Mutating a nanobody against a bacterial ester cyclase

The starting design was a 116-residue nanobody set against a mostly loop-built patch of an ester cyclase from Pseudomonadota.

Target: MAGTNHDALSDFIEVVFNRGDTEAADGYFEPSLVDHAPWPDQPATVAGFKAGLAELRSSFPDLRMVLERTVVEGDLVVGHCTMSGTHLGEFMGAAPSGRTFSVEAIDIVRMRDGRIAEHWGVVDEAGIARQLGLSA

Starting nanobody: EVQLVESGGGQVETGGSLRLSCQASGSFPSSSVFAWFRQRPGKEREFVATIYIGSGSTTYGSSVKGRFTISRDNAKSTVYLQMNSLKPEDTAVYYCYAYMNGEPSWGQGTQVTVSS

Co-folded model of the target and the binder:
């Protein structure tokens, strides 16, 4: 169970976040996903996740998530991640700067039948803004 | 692994023009993004221009907008930077950047020198 749930999260990160295959996202989520940390201004649904990720990748086409550490307890998987990207499209109303960011994120997922049924998480959004020079 | 080769650099007088090319070793998936960056003497690398291969959308740094044009030729796997009305402050090493198939790549750079 622990190795299988770790692999499911790792595969999700690589296929969906890193390759940008947002259509594959449907295969990683339970249809009735309970998302406690949806993307800003997006509904707490799989469709909202896909739309938010597409917006983020339009700003950071090289968006990458690296799974640094995993803690597995039963059906919960905690991922400590590094998120990075290059400011190549509009973000938060700012024209591209070409600056890079690298911040930490923590995501917690509850797995059910090999799919993500529930999600909590935080991303160091203030760090992104600071590194891109948007919060002077 | 994608290789990027820049060419077209050289020396030109103020007010002159140059055209840089960046040839990629593979075809351009529609999801690809190309960019030009430059590093002026004693400065950090800075953004010049971006082109999204699928849409053709472009974005420019404020110091080059209106003078530089980024473009693509998908059949030749090549991205161009047309640099007009060159100024001494445009003197830099220009780097091609690509994000293709989930991999970032940088070229080795080409020198542009604009004399007074």
């Amino acid at each position: 169970m622990a190795g299988t749930n770790h692999d499911a999260l790792s595969d999700f990160i690589e296929v969906v976040f890193n390759r940008g295959d947002t259509e594959a996202a449907d295969g990683y989520f339970e249809p009735s996903l309970v998302d406690h940390a949806p993307w800003p201004d997006q509904p707490a649904t799989v469709a909202g996740f896909k739309a938010g990720l597409a917006e983020l990748r339009s700003s950071f086409p090289d968006l990458r998530m690296v799974l640094e550490r995993t803690v597995v307890e039963g059906d919960l998987v905690v991922g400590h991640c590094t998120m990075s990207g290059t400011h190549l499209g509009e973000f938060m109303g700012a024209a591209p700067s070409g600056r890079t960011f690298s911040v930490e994120a923590i995501d917690i997922v509850r797995m059910r039948d090999g799919r993500i049924a529930e999600h909590w998480g935080v991303v160091d959004e203030a760090g992104i803004a600071r590194q891109l020079g948007l919060s002077a | 692994e994608v290789q990027l080769v820049e060419s077209g650099g050289g020396q030109v007088e103020t007010g002159g023009s140059l055209r840089l090319s960046c040839q990629a070793s593979g075809s351009f998936p529609s999801s690809s993004v190309f960019a030009w960056f430059r590093q002026r003497p004693g400065k950090e690398r800075e953004f010049v221009a971006t082109i999204y291969i699928g849409s053709g959308s472009t974005t420019y740094g404020s110091s080059v907008k209106g003078r530089f044009t980024i473009s693509r030729d998908n059949a030749k796997s090549t991205v161009y930077l047309q640099m007009n009305s060159l100024k001494p402050e445009d003197t830099a090493v220009y780097y091609c950047y690509a994000y293709m198939n989930g991999e970032p790549s940088w070229g080795q750079g080409t020198q542009v020198t604009v004399s007074s």

Every structure and outcome here was computed, and no affinity was measured. Numbering runs sequentially along each chain, not by an antibody scheme.

The binder's Val33 in CDR1, Tyr52 in CDR2 and Tyr99 in CDR3 gathered around target Pro61. Tyr52 hydrogen-bonded to the target backbone at Ser58, and Tyr99 did so at Asn18. Framework residues Phe37 and Phe47 covered target Leu88 and Gly98, while Thr59 in CDR2 touched target Pro96. Tyr97 in CDR3 bridged two target loops, leaning on Leu88 and hydrogen-bonding to Asp62.

As I read the prediction, V33S was a loss for binding. Valine had rested against target Pro61, and with serine the nanobody could not be placed reliably. A small hydroxyl side chain probably made a poor partner for the nonpolar proline ring.

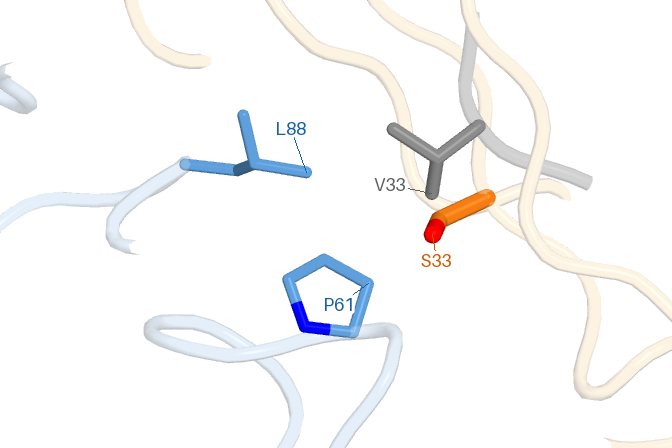
V33S beside target Pro61 and Leu88, with the old side chain gray, the new one orange and target residues blue. Each close-up shows one of several predicted models, with close polar atoms joined by dashes; the text counts only contacts that most of the models share.

When V33I/Y97N/Y99K was applied, predicted binding went down, leaving the starting design as the incumbent. No dependable pose emerged. The variant traded two rings that had covered target Pro61, Asp62 and Leu88 for polar side chains, a plausible cost, though I could not separate the three mutations.

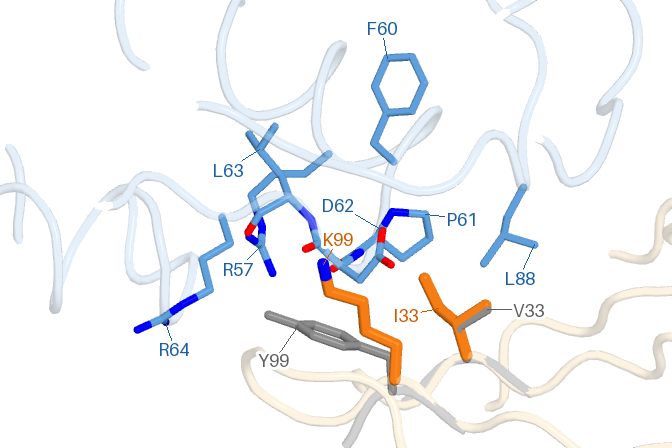
Y99K and V33I laid onto the earlier pose, near target Pro61, Asp62 and Leu88.

Through F28I/M100Q/G102L, the binder's predicted affinity rose, and all three mutations were carried forward. Positions 28 and 100 made no consistent target contact before or after, and Leu102 only grazed target Glu14 and Asn18. Elsewhere, binder Thr50 gained packing against target Leu88 and binder Tyr52 against target Ser58, while Tyr97 lost its hydrogen bond. The benefit may have been indirect, through how the binder's loops settled.

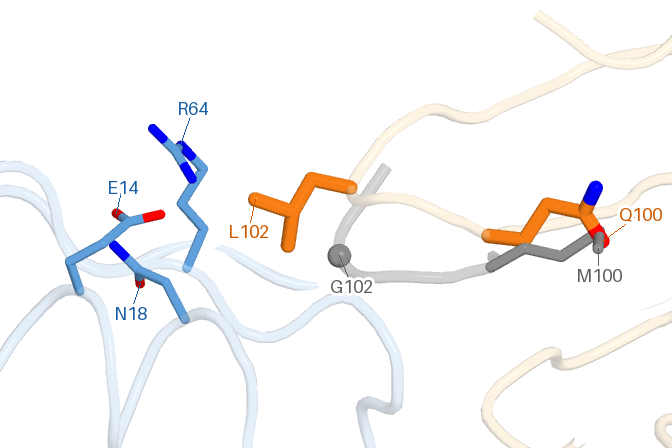
G102L and M100Q with target Glu14, Asn18 and Arg64.

The next change was T59F, and the computed outcome was a large improvement. In the incumbent, threonine had touched target Gly89 and Pro96; phenylalanine kept both and reached Glu90 too. Its broad face likely covered the proline and neighbouring loop better than a short polar side chain could. Phe59 was kept.

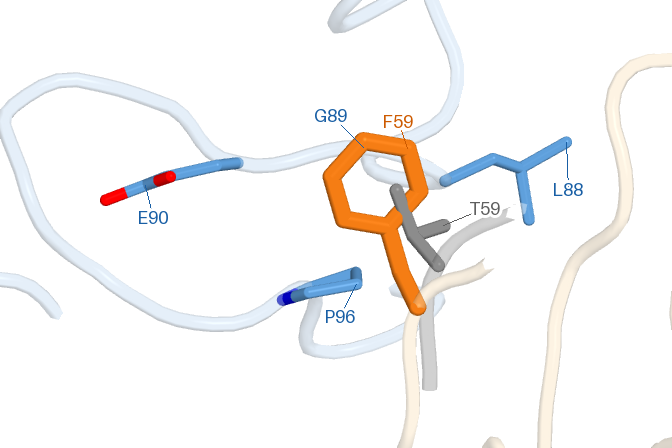
T59F with target Leu88, Gly89, Glu90 and Pro96.

To my eye, T50K/Y99R/L102F was a heavy loss for predicted binding, with no trustworthy placement. Thr50 had nestled against target Leu88 and hydrogen-bonded to its backbone, Tyr99 had covered target Pro61 and Asp62, and Leu102 had met target Arg19. Burying two long cations may have been costly, but no mutation could be blamed alone.

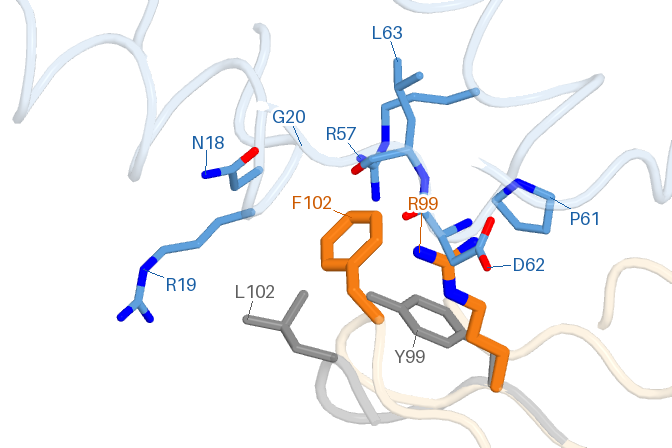
Y99R and L102F laid onto the earlier pose, near target Arg19, Pro61 and Asp62.

With T50Y/Y99I/L102I applied instead, expected binding went down sharply. The same contacts were at stake, and again the pose was unresolved, this time without added charge. Both variants enlarged binder residue 50, so I suspected crowding against target Leu88.

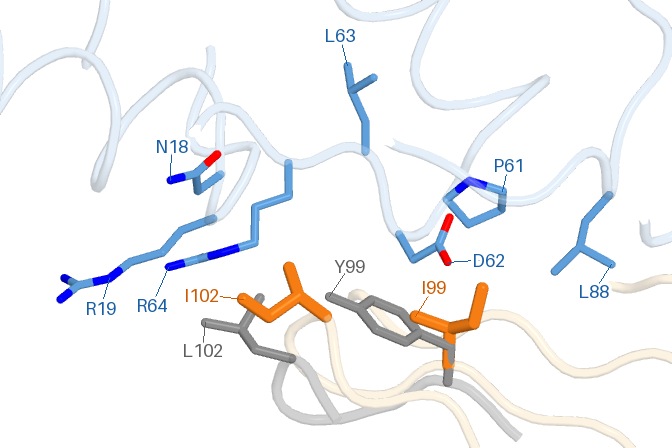
Y99I and L102I near target Arg19, Pro61 and Asp62.

The binder was then modified through Y52W, and its modelled affinity rose. Tyrosine had hydrogen-bonded to the target backbone at Arg57 and Ser58. Tryptophan gave up those bonds but still lay against Ser58 and Pro61, spread onto Ser59, Leu88 and Gly89, and bonded to the Leu88 backbone. The larger indole, with its NH donor, seemed suited to spanning both target segments. Target Leu88 also gained contact with binder Val33, while losing Phe37 and the hydrogen bond from Thr50. This variant became the incumbent.

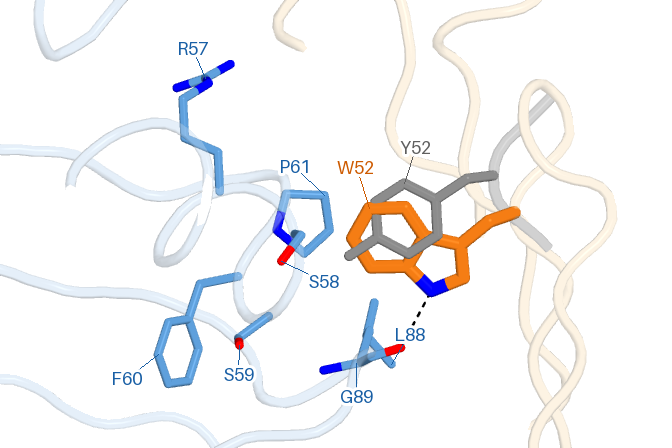
Y52W among target Ser58, Ser59, Pro61, Leu88 and Gly89.

I read Y99L as a predicted loss for binding. Leucine touched target Pro61 and Asp62 just as tyrosine had, while binder Trp52 slipped away from target Ser59. These contacts did little to explain the decline.

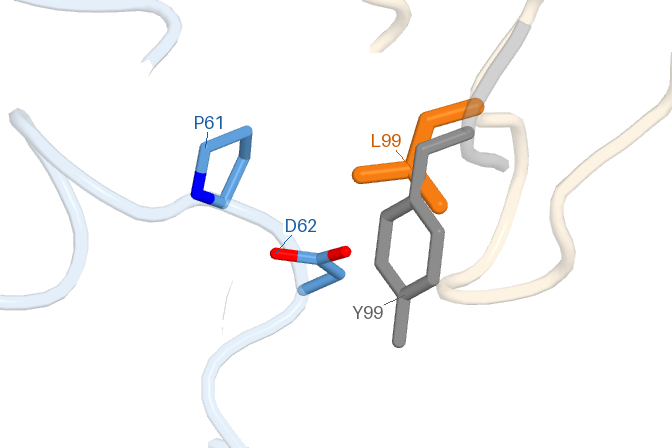
Y99L with target Pro61 and Asp62.

When F59D was introduced, computed binding went down. The ring had lain across target Glu90 and Pro96; aspartate touched Gly89 and Pro96 and hydrogen-bonded to the Glu90 backbone. Binder Phe37 and Thr50 recovered their earlier interactions with target Leu88, but Val33 lost that residue, and Trp52 lost target Ser59 and Pro61. The added hydrogen bonds apparently could not repay the lost aromatic cover, and a carboxylate beside Glu90 may have brought repulsion.

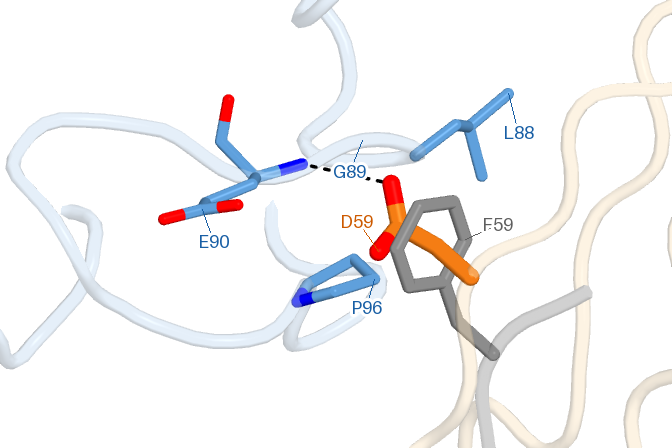
F59D with target Leu88, Gly89, Glu90 and Pro96.

Modified through Y99F, the binder held steady in predicted affinity. Phenylalanine preserved the contacts with target Pro61 and Asp62, suggesting that the tyrosine hydroxyl contributed little at this stage. The incumbent kept Tyr99.

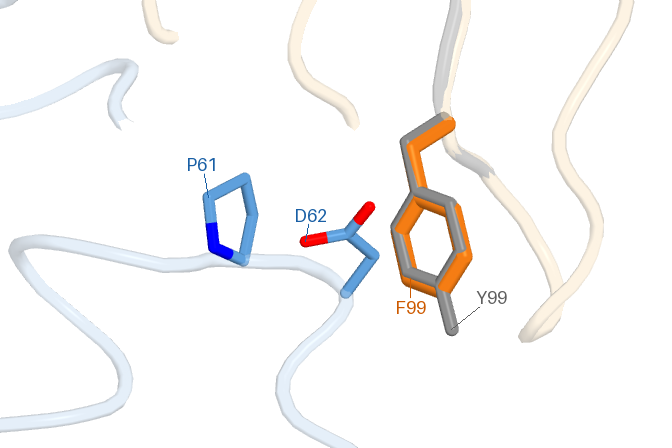
Y99F with target Pro61 and Asp62.

Another change was W52H, and the modelled outcome was a decline. Histidine retained the hydrogen bond to the backbone of target Leu88 but none of tryptophan's packing on either target segment. That argued for the indole's breadth as its main asset, since a smaller ring with the same bonding partner fell short.

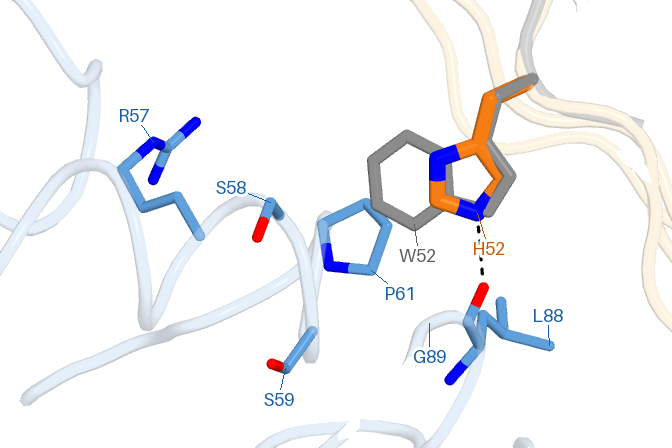
W52H among target Ser58, Ser59, Pro61, Leu88 and Gly89.

The way I saw it, Y99I was a non-event for predicted binding, and the incumbent stayed. Isoleucine still met target Pro61 and Asp62. Binder Ala35 gained target Leu88, Leu102 reached target Arg57, and Tyr97 regained its bond to Asp62, while Phe47 lost target Pro96 and Trp52 lost target Ser59. These shifts may have cancelled out. A ring thus seemed dispensable at 99, though why isoleucine fared better than leucine remained uncertain.

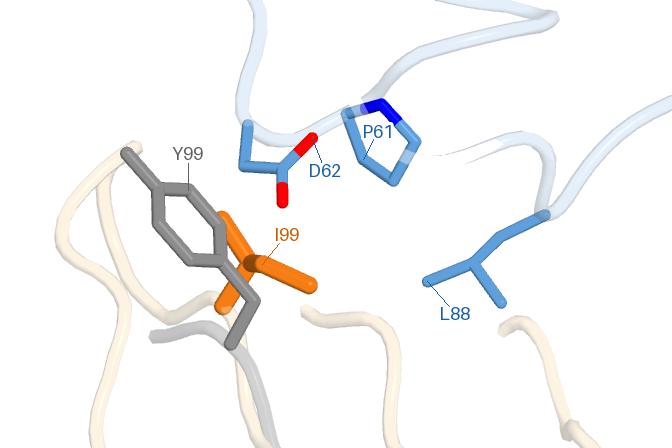
Y99I with target Pro61, Asp62 and Leu88.

Once T50V/F59L/Y99P was applied, predicted binding dropped steeply, and no credible pose remained. The variant removed a hydroxyl beside target Leu88 and the rings over target Pro96 and Pro61. Proline may also have distorted CDR3, but the effects could not be disentangled.

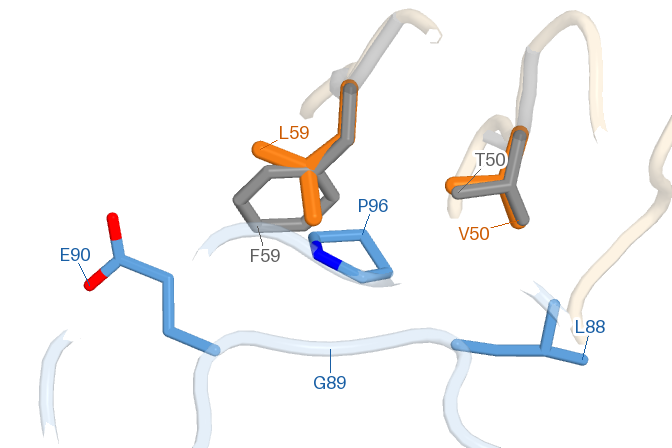
F59L and T50V laid onto the earlier pose, near target Leu88, Glu90 and Pro96.

The binder was altered through Y97H, and its expected affinity fell. Tyrosine had pressed against target Leu88, whereas histidine scarcely reached it. The shorter, more polar ring presumably left that leucine less well covered.

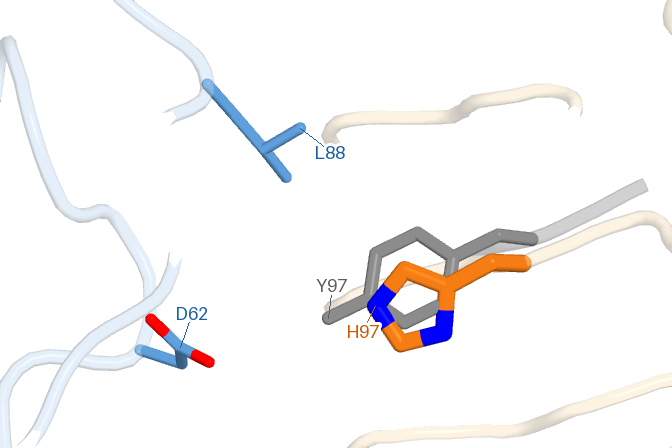
Y97H with target Asp62 and Leu88.

A combined change was made, V33T/A35G/Y97N, and the predicted outcome was a severe decline, without a reliable pose. Val33 had contacted target Pro61 and Leu88, Tyr97 had leaned on Leu88, and Ala35 had just brushed it. Together, the smaller or more polar replacements probably eroded the nonpolar lining around that leucine.

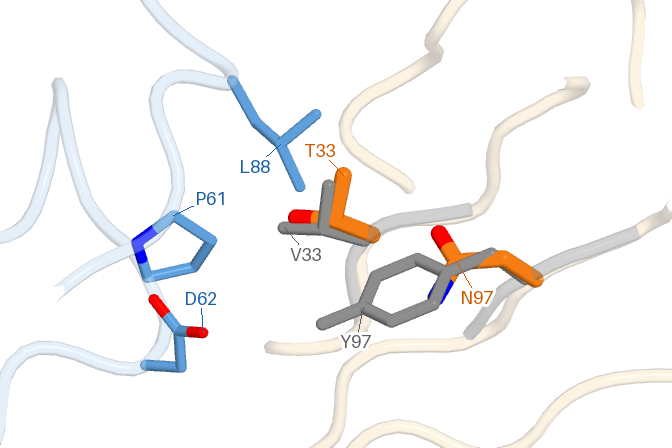
V33T and Y97N laid onto the earlier pose, near target Pro61, Asp62 and Leu88.

The best design overall carried F28I/Y52W/T59F/M100Q/G102L. Its interface was confidently modelled, and it was predicted to bind far better than the start.

Final nanobody: EVQLVESGGGQVETGGSLRLSCQASGSIPSSSVFAWFRQRPGKEREFVATIWIGSGSTFYGSSVKGRFTISRDNAKSTVYLQMNSLKPEDTAVYYCYAYQNLEPSWGQGTQVTVSS

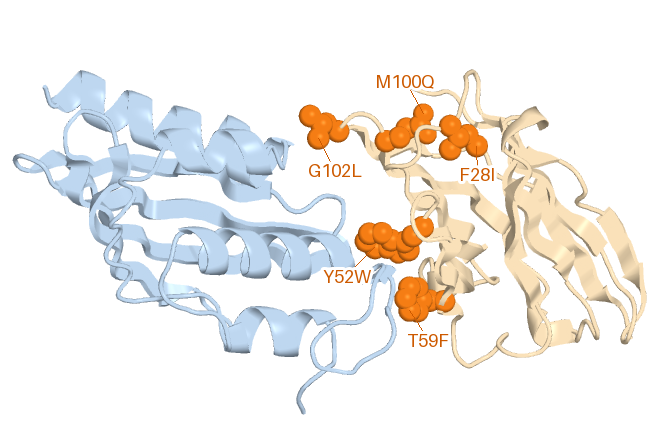
The whole final complex, with the target pale blue, the binder pale orange and side chains that differ from the start as orange spheres.

Against this target, the predictions favored broad nonpolar cover over Pro61, Leu88 and Pro96. On the binder, that meant tryptophan at 52 to span the first two and phenylalanine at 59 over the third, supported by valine at 33 and tyrosine at 97. Framework Phe37 and Phe47 contributed contacts but were never varied. Position 99 accepted tyrosine, phenylalanine or isoleucine, yet did worse with leucine. Keeping a small threonine at 50 looked prudent, and Ile28, Gln100 and Leu102 helped as a set, though all four positions were changed only in combinations. The predictions discouraged shrinking the side chains at 33, 52, 59 and 97 into more polar or charged ones, even where a backbone hydrogen bond was kept or gained.